# Fitting a Nanobody to a Greasy, Charged Patch on an ABC Protein

How does a small binding surface satisfy oil and charge at once? The target, an ATP-binding cassette domain-containing protein from Lachnospiraceae, poses that problem here. The patch in question mixes leucines, phenylalanines and other apolar side chains with arginines, lysines, a glutamate and a histidine. A binder must cover the greasy parts, answer the charges and leave few polar groups unpaired.

The binder is a nanobody, which meets its target mainly through three loops, CDR1, CDR2 and CDR3. All the structures and binding effects described below come from computation; none has been measured. Residues are numbered sequentially along each chain.

Target sequence: MDTIIRMEHVSKSYQLGLKSIQALKDLDFTAERGEFVAIMGRSGSGKSTFLKIAGTLEDADEGKVWIGEKEIQTLSMQERCKMRQGSIGFVFQKYQLLPEYTIWDNVCMPLYIAHQNPDRDYIQQILERAGLWERRMDYPEELSGGEQQRVAIARAMAAKPEIILADVN

Starting nanobody: QVQLQESGGGLVQPGGSLRLSCAASGDVSWIRLMGWYRQSPGKQRELVATINDDGSTYHVYSVKGRFTISRENAKNAWYLQMNSLKPEDTGVYYCHAILFNYGESWGQGTQVTVSS

This is the structural model for those sequences.
């Protein structure tokens, strides 16, 4: 079984004026391919910081992080960007859809940004499972909140990521 | 949150050049895509060029070869170099950012007028 995320001794603090707030302290973590992991805790307990570090959106102050075989601390900004584009999908608690684009284009946006052609059969499959295939040419304002959330999830899956990071309640 | 501030617009003769600047502040490391849009009189706002977080660029056909989008990471600034300007390039130019959570930010717009 392959480890897909590994963290060793990860710490993260941030400054709020003169105060130092430690969001993570000496965290060890692993997840395997195909594993479902729930991170539980009240708002502000470090969950968002954990997800941002696991998603390579923020750097840890101390410790090491791997995604697959790649040690994130050794990657350039460009290398991290390419890895995120191909390996990591995100669903944020306060997701947003681009109102000027169709459902189809919203779902494909990670691929467009990465200058990649969508796998049309795959995109169709995920839209069908989300119950949105017939609405793919609609715009976000025509959808319910639940439908919009399903678009955001489909968007996170579009590049066939190995990891999906979701910050949900 | 990202705030965008454009500068560099103005009046220029046909065939001239102009360089637009977009300064970003706030959560700039979260910018996934930067773009320039323009709005000509009586028309809807249209895309001009984009640059993604790995540095790859896209330019629409009507400006390809004449305009170049670029960035300067040390200053958190993005530029649109506009060469060989034509009267049809006249309009208000907007800087635009898409963040990783697909939030959008727009600048205030800067007027570009190409007239003899």
């Amino acid at each position: 079984m392959d480890t897909i995320i590994r963290m060793e001794h990860v710490s993260k603090s941030y400054q709020l004026g003169l105060k130092s707030i430690q969001a993570l302290k000496d965290l060890d973590f692993t997840a395997e391919r195909g594993e479902f992991v729930a991170i539980m805790g009240r708002s502000g307990s470090g969950k968002s910081t954990f997800l941002k570090i696991a998603g390579t959106l923020e750097d840890a102050d101390e410790g090491k992080v791997w995604i697959g075989e790649k040690e994130i601390q050794t990657l350039s900004m460009q290398e991290r960007c390419k890895m995120r584009q191909g390996s990591i999908g995100f669903v944020f608690q306060k997701y947003q859809l681009l109102p000027e684009y169709t459902i189809w284009d919203n779902v494909c946006m990670p691929l467009y940004i990465a200058h990649q052609n969508p796998d049309r059969d795959y995109i169709q499959q995920i839209l069908e499972r989300a119950g949105l295939w017939e609405r793919r040419m609609d715009y976000p304002e025509e959808l319910s909140g639940g439908e919009q959330q399903r678009v955001a999830i489909a968007r996170a899956m579009a590049a066939k990521p190995e990891i999906i990071l979701a910050d949900v309640n | 949150q990202v705030q965008l501030q454009e500068s560099g617009g103005g009046l220029v003769q046909p065939g001239g050049s102009l360089r637009l600047s977009c300064a970003a502040s706030g959560d700039v490391s979260w910018i996934r895509l930067m773009g320039w849009y323009r709005q000509s009189p009586g028309k809807q706002r249209e895309l001009v060029a984009t640059i993604n977080d790995d540095g790859s660029t896209y330019h629409v056909y009507s400006v390809k070869g004449r305009f170049t989008i670029s960035r300067e990471n040390a200053k958190n600034a993005w530029y649109l170099q506009m060469n060989s300007l034509k009267p049809e390039d006249t309009g208000v130019y907007y800087c635009h950012a898409i963040l990783f959570n697909y939030g959008e930010s727009w600048g205030q717009g800067t007027q570009v007028t190409v007239s003899s």

In the starting model, the binder's W30 and F100 cover the target's L57, Y102 lies against M109 and R155, and D54 forms a salt bridge with K82. This design is the first reference. Each step changes the current reference, and a changed design replaces it only if it is predicted to be better.

## Step 1: F100W

F100 sits in CDR3. What happens if this aromatic side chain becomes a larger one, through F100W? The change is predicted to leave binding about the same, so the reference stays as it is. F100 packs against the target's L57 and R84; W100 keeps both and adds F90. Since both side chains are large and aromatic, they probably do much the same job here.

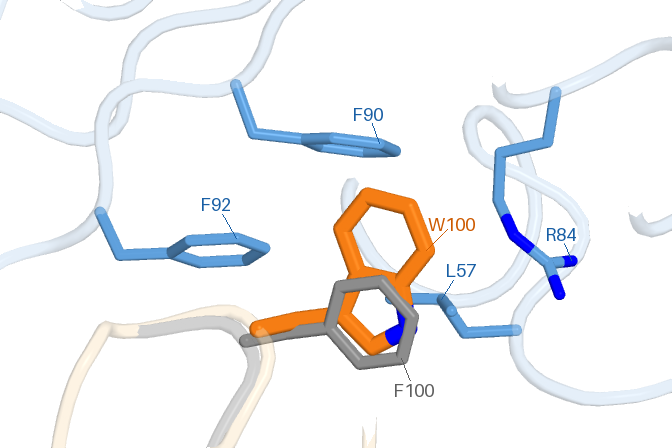
Close-up of F100W, with the old side chain in gray, the new one in orange and the target's L57, R84, F90 and F92 in blue. These views use one predicted model apiece and draw its polar contacts as dashes; the text follows the consensus of the predictions, so the two can differ.

## Step 2: R32E

R32 is in CDR1. What does reversing its charge do, through R32E? The change is predicted to improve binding, and the design carrying E32 becomes the reference. R32 packs on the target's I113, whereas E32 forms a salt bridge with R84. Opposite charges attract, which likely explains part of the gain. Elsewhere, the binder's Y37 now hydrogen-bonds to Y101 and T50 to H115, N52 packs on H115, and W30 loses F92.

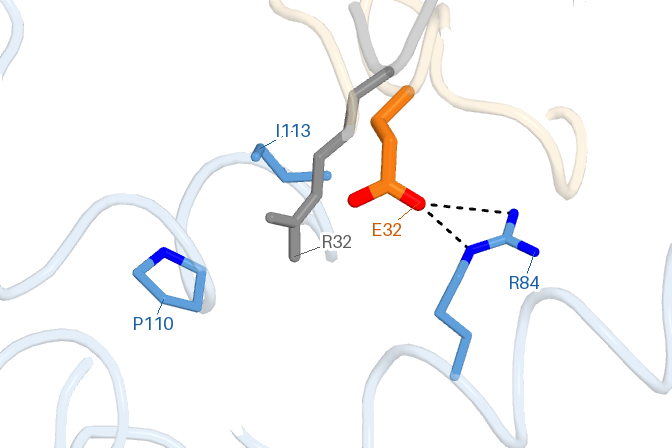
Close-up of R32E with the target's R84, P110 and I113.

## Step 3: T50N, D54L and E104Q

Two CDR2 residues and one in CDR3 change together: T50N, D54L and E104Q. Does trading two acids for neutral side chains help? Affinity is expected to be enhanced, and all three changes carry forward. N50 keeps T50's hydrogen bond to the target's H115. D54 touches only C81 in the reference, while L54 packs on Q78, C81 and K82. E104 lies on L98 with its negative charge close to E100; Q104 keeps L98 and hydrogen-bonds to E100. N52 loses its packing on H115. Removing a like-charge clash and adding apolar surface both plausibly help, but the step cannot divide the credit.

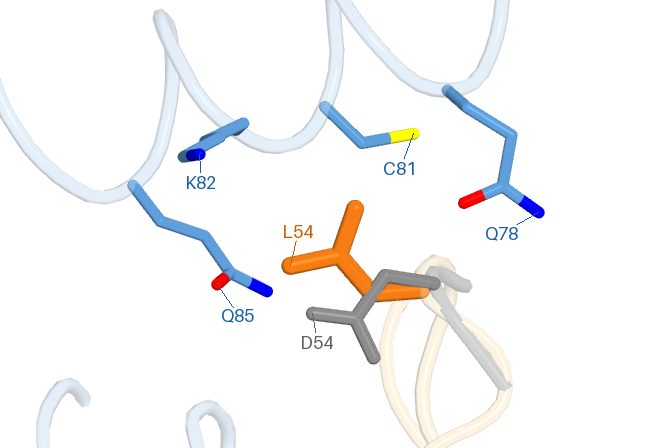
Close-up of D54L with the target's Q78, C81, K82 and Q85.

## Step 4: Y102K

Y102 is a CDR3 residue. Can a long, charged side chain stand in for its ring, through Y102K? The modelled interface deteriorates greatly, and the reference is kept. Y102 packs on the target's F92, Q96, M109 and R155, but K102 holds no steady contact. The binder's I98 picks up M109 and I113, while E32 loses its salt bridge with R84. Lysine probably cannot replace the broad aromatic surface that tyrosine offers.

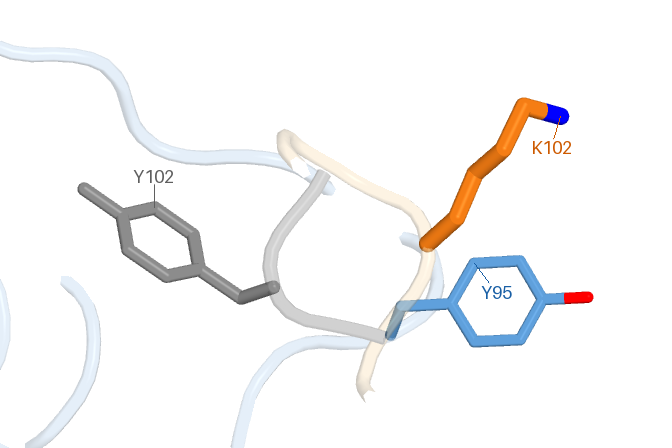
Close-up of Y102K, with the old binder laid onto the new pose and the target's Y95 drawn.

## Step 5: N101G

Next door in CDR3, how much does the side chain of N101 matter, if N101G removes it? Predicted binding is essentially unchanged, and the reference stays. N101 packs on the target's F92; G101 only grazes F92 and Q96, while N52 regains packing on H115. The asparagine side chain seems to contribute little.

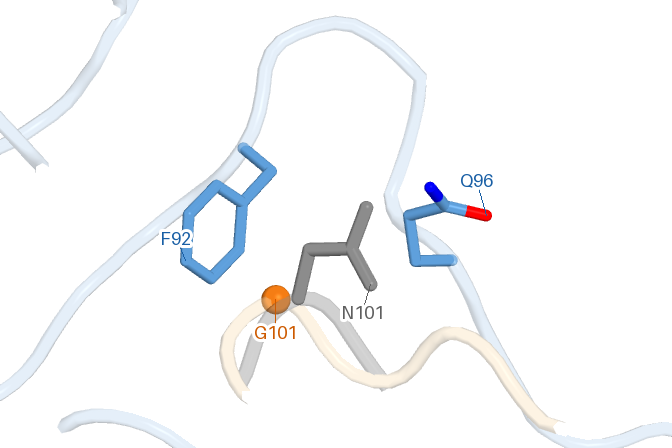
Close-up of N101G with the target's F92 and Q96.

## Step 6: S29W, L33T and Q104K

Now CDR1 takes S29W and L33T while CDR3 takes Q104K. Does this mix of added bulk, added polarity and new charge suit the site? It is predicted to impair binding severely, so the reference is unchanged. There, S29 makes only slight contact with the target's L57, L33 packs on I113, and Q104 packs on L98 and hydrogen-bonds to E100. The changed design yields no dependable binding pose, so its new contacts cannot be read and no single change can be blamed.

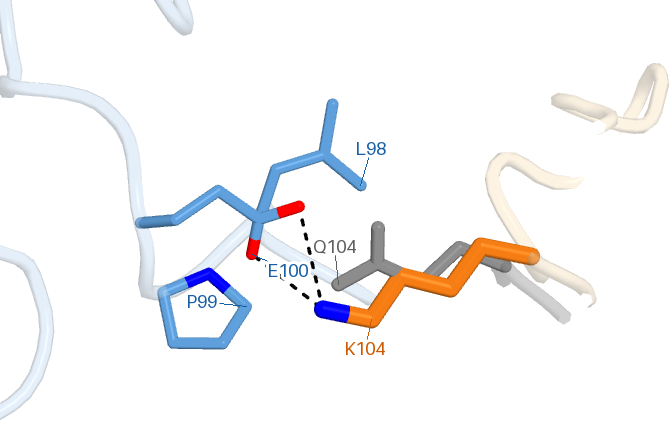
Close-up of Q104K with the target's L98, P99 and E100.

## Step 7: D53G, L54F and N101G

CDR2 takes D53G and L54F, and CDR3 takes N101G again. Can a larger ring at 54 go with the loss of two neighboring side chains? The modelled interface improves, and this design becomes the reference. D53 packs on the target's C81 and forms a salt bridge with R84; G53 makes only light contact with Q78 and C81. F54 keeps L54's contacts with Q78, C81 and K82 and adds A114. N52 again packs on H115. The larger apolar ring may well help, but D53G comes with it; N101G alone had made no clear difference in the earlier reference.

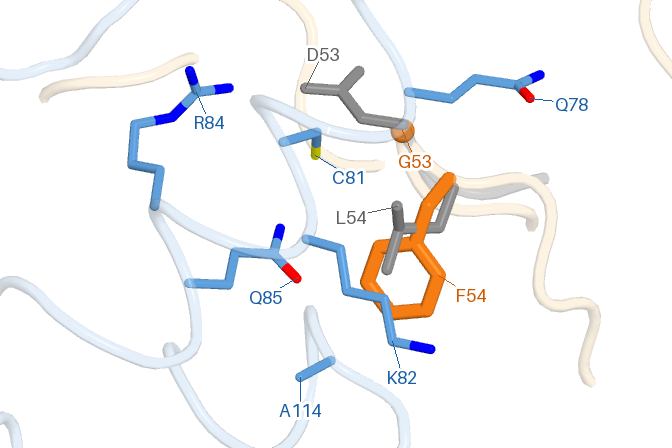
Close-up of L54F and D53G with the target's Q78, C81, K82, R84, Q85 and A114.

## Step 8: F100A

What if the aromatic side chain at 100 in CDR3 is cut back almost entirely, through F100A? The change is expected to reduce affinity, and the reference stands. F100 now packs on the target's L57, R84, F90 and F92, but A100 has only faint contact with L57 and R84. The binder's W30 gains E58 and M77 but loses K52, and E32 gains contact with C81. Alanine is probably too small to cover this apolar surface.

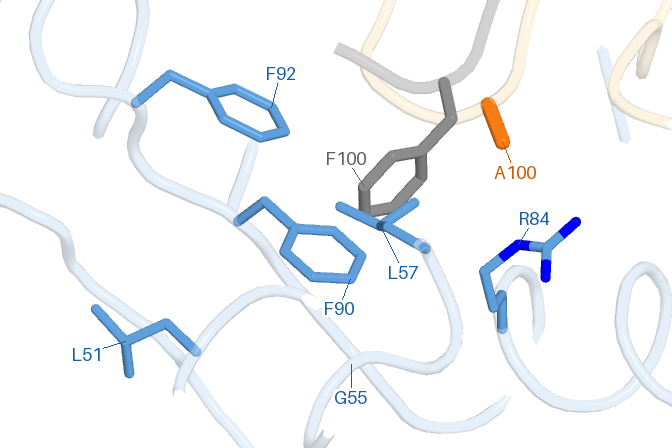
Close-up of F100A with the target's L51, G55, L57, R84, F90 and F92.

## Step 9: G53A, S56G and Y58R

Three CDR2 residues change: G53A, S56G and Y58R. Can the loop lose a serine and a tyrosine and still hold? Binding is predicted to be impaired heavily, so nothing carries forward. S56 packs on the target's H115 and hydrogen-bonds to it through both backbone and side chain; G56 scarcely meets it. Y58 also packs on H115, while R58 only brushes Y112. A53 has no steady contact. Losing so much of the grip on H115 is a likely cause, though the three changes cannot be separated.

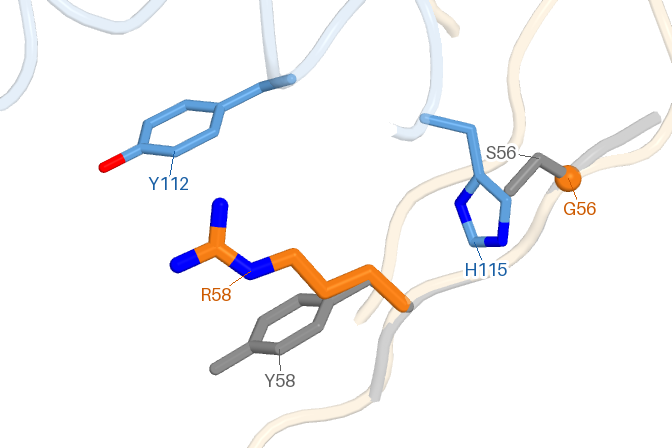
Close-up of Y58R and S56G, with the old binder laid onto the new pose and the target's Y112 and H115 drawn.

## Step 10: F54L, F100L and G103F

Here CDR2 takes F54L, and CDR3 takes F100L and G103F. Is greasiness enough without the rings at 54 and 100? The modelled interface deteriorates, and the reference remains. L54 loses the target's A114, and L100 keeps L57 and F90 but not R84 or F92. F103 packs on Q96, without the backbone hydrogen bond G103 makes to it. Y102 also loses F92. Leucine's smaller, non-aromatic side chain may cover less here, but G103F clouds the comparison.

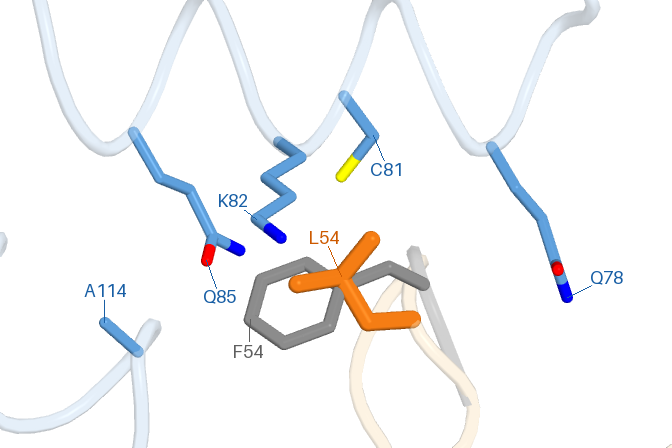
Close-up of F54L with the target's Q78, C81, K82, Q85 and A114.

## Step 11: N52R, S56F and Y102R

CDR2 takes N52R and S56F, and CDR3 takes Y102R. Can larger or charged side chains take over at these positions? Affinity is expected to be reduced greatly, and the reference is kept. In it, the side chain of N52 hydrogen-bonds to the backbone of the target's I113, S56 holds H115, and Y102 packs on F92, Q96, M109 and R155. The model finds no reliable arrangement for the changed design, so the fault cannot be assigned.

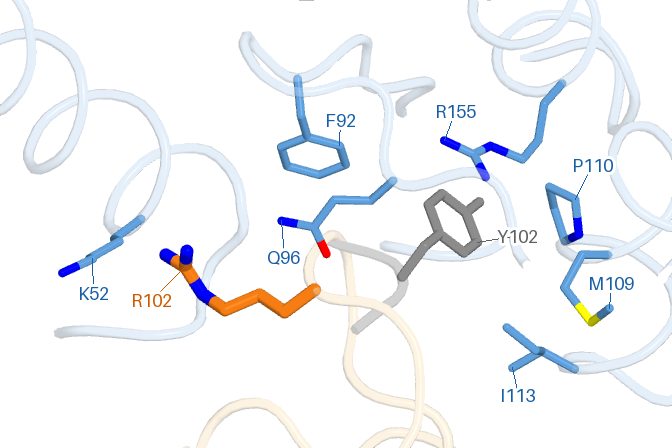
Close-up of Y102R, with the variant laid onto the earlier design's pose and the target's K52, F92, Q96, M109, P110, I113 and R155 drawn.

## Step 12: G103P

G103 lies in CDR3. What does a stiffer residue do there, through G103P? Binding is predicted to be much weaker, and the reference stays. G103 makes a backbone hydrogen bond to the target's Q96; P103 just touches that residue. Y102 gains I113, while F100 loses R84. Proline's ring stiffens the backbone and limits its hydrogen bonding, which probably accounts for much of the damage.

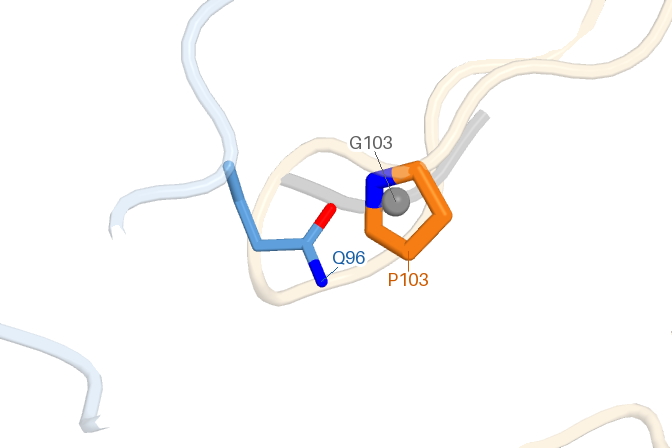
Close-up of G103P with the target's Q96.

## Step 13: N50V, Y58F and Y102H

CDR2 takes N50V and Y58F, and CDR3 takes Y102H. Are these near relatives in size or shape close enough? The modelled interface deteriorates sharply, leaving the reference in place. N50 hydrogen-bonds to the target's H115, Y58 packs on it, and Y102 covers F92, Q96, M109 and R155. Valine cannot make N50's side-chain hydrogen bond, but with no trustworthy pose, the share of each change stays unknown.

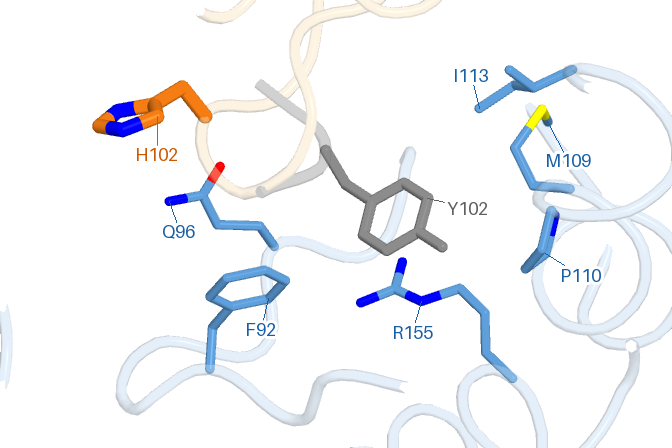
Close-up of Y102H, with the variant laid onto the earlier design's pose and the target's F92, Q96, M109, P110, I113 and R155 drawn.

## Step 14: S56T, F100L and Y102N

CDR2 takes S56T, and CDR3 takes F100L and Y102N. Does the site tolerate one mild change alongside the loss of two rings? The set is predicted to impair binding badly, and the reference holds. S56 grips the target's H115, F100 packs on L57, R84, F90 and F92, and Y102 shares F92 and also covers Q96, M109 and R155. Losing two aromatic side chains is a plausible cause, yet the pose is too uncertain to show which change matters most.

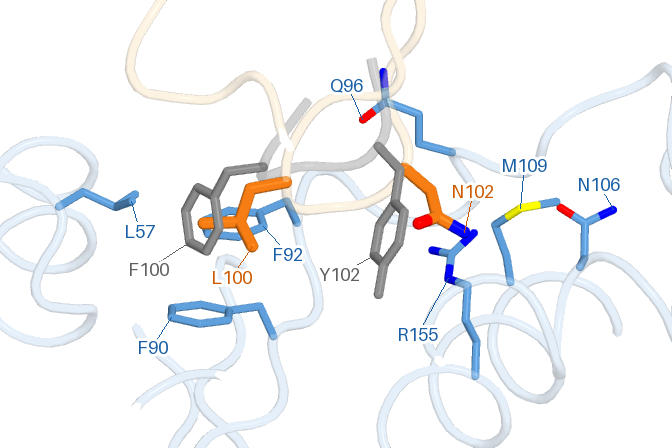
Close-up of Y102N and F100L with the target's L57, F90, F92, Q96, N106, M109 and R155.

## Step 15: S29L, N50T and Q104E

CDR1 takes S29L, CDR2 takes N50T, and CDR3 takes Q104E. What follows from restoring the threonine and the acid? Affinity is expected to be reduced, so the reference does not change. L29 finds no steady contact, and T50 keeps the hydrogen bond to the target's H115. E104 still packs on L98 but loses the hydrogen bond to E100, and F54 loses Q78. Like charges at E104 and E100 may contribute, though the changes come as a set.

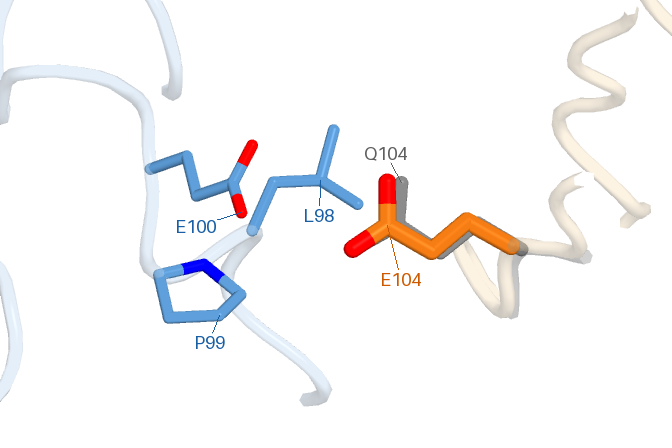
Close-up of Q104E with the target's L98, P99 and E100.

## The Best Design and What the Site Wants

The best design overall is the reference set at step 7, predicted to bind far better than the starting nanobody. It carries R32E, T50N, D53G, D54F, N101G and E104Q.

Final nanobody: QVQLQESGGGLVQPGGSLRLSCAASGDVSWIELMGWYRQSPGKQRELVANINGFGSTYHVYSVKGRFTISRENAKNAWYLQMNSLKPEDTGVYYCHAILFGYGQSWGQGTQVTVSS

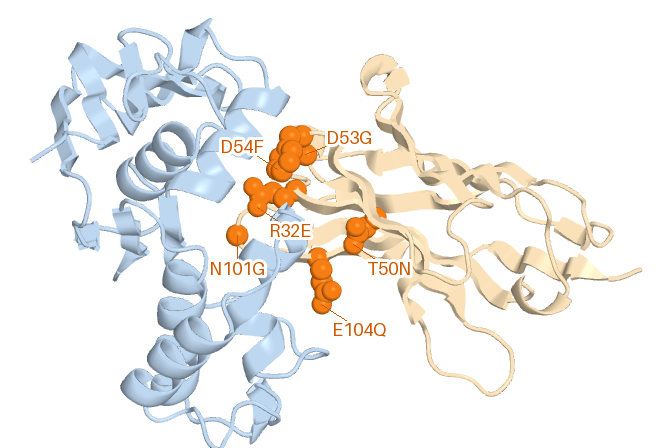
The whole final complex, with the target in pale blue, the binder in pale orange and the side chains that differ from the start as orange spheres.

The predictions favor a binder that covers this target's apolar surface with rings and meets its charges with precise partners. In CDR3, position 100 wants a large aromatic: phenylalanine and tryptophan come out alike, and alanine is worse. Position 102 wants tyrosine; lysine alone is very damaging, and arginine, histidine and asparagine appear only in sets that fail badly. Position 103 favors glycine, whose backbone bonds to the target's Q96, and proline is best avoided.

In CDR1, a glutamate at 32 suits the target's R84. In CDR2, a large apolar side chain at 54 looks favorable, with phenylalanine in the best design, though its effect was never isolated. Asparagine or threonine at 50 can hydrogen-bond to the target's H115, while S56 and Y58 also hold that histidine and are best left alone, because every set that alters them fares much worse. At 104, a neutral glutamine beside the target's E100 seems safer than glutamate, again on evidence from combined changes. Position 101 asks for little, since glycine serves about as well as asparagine.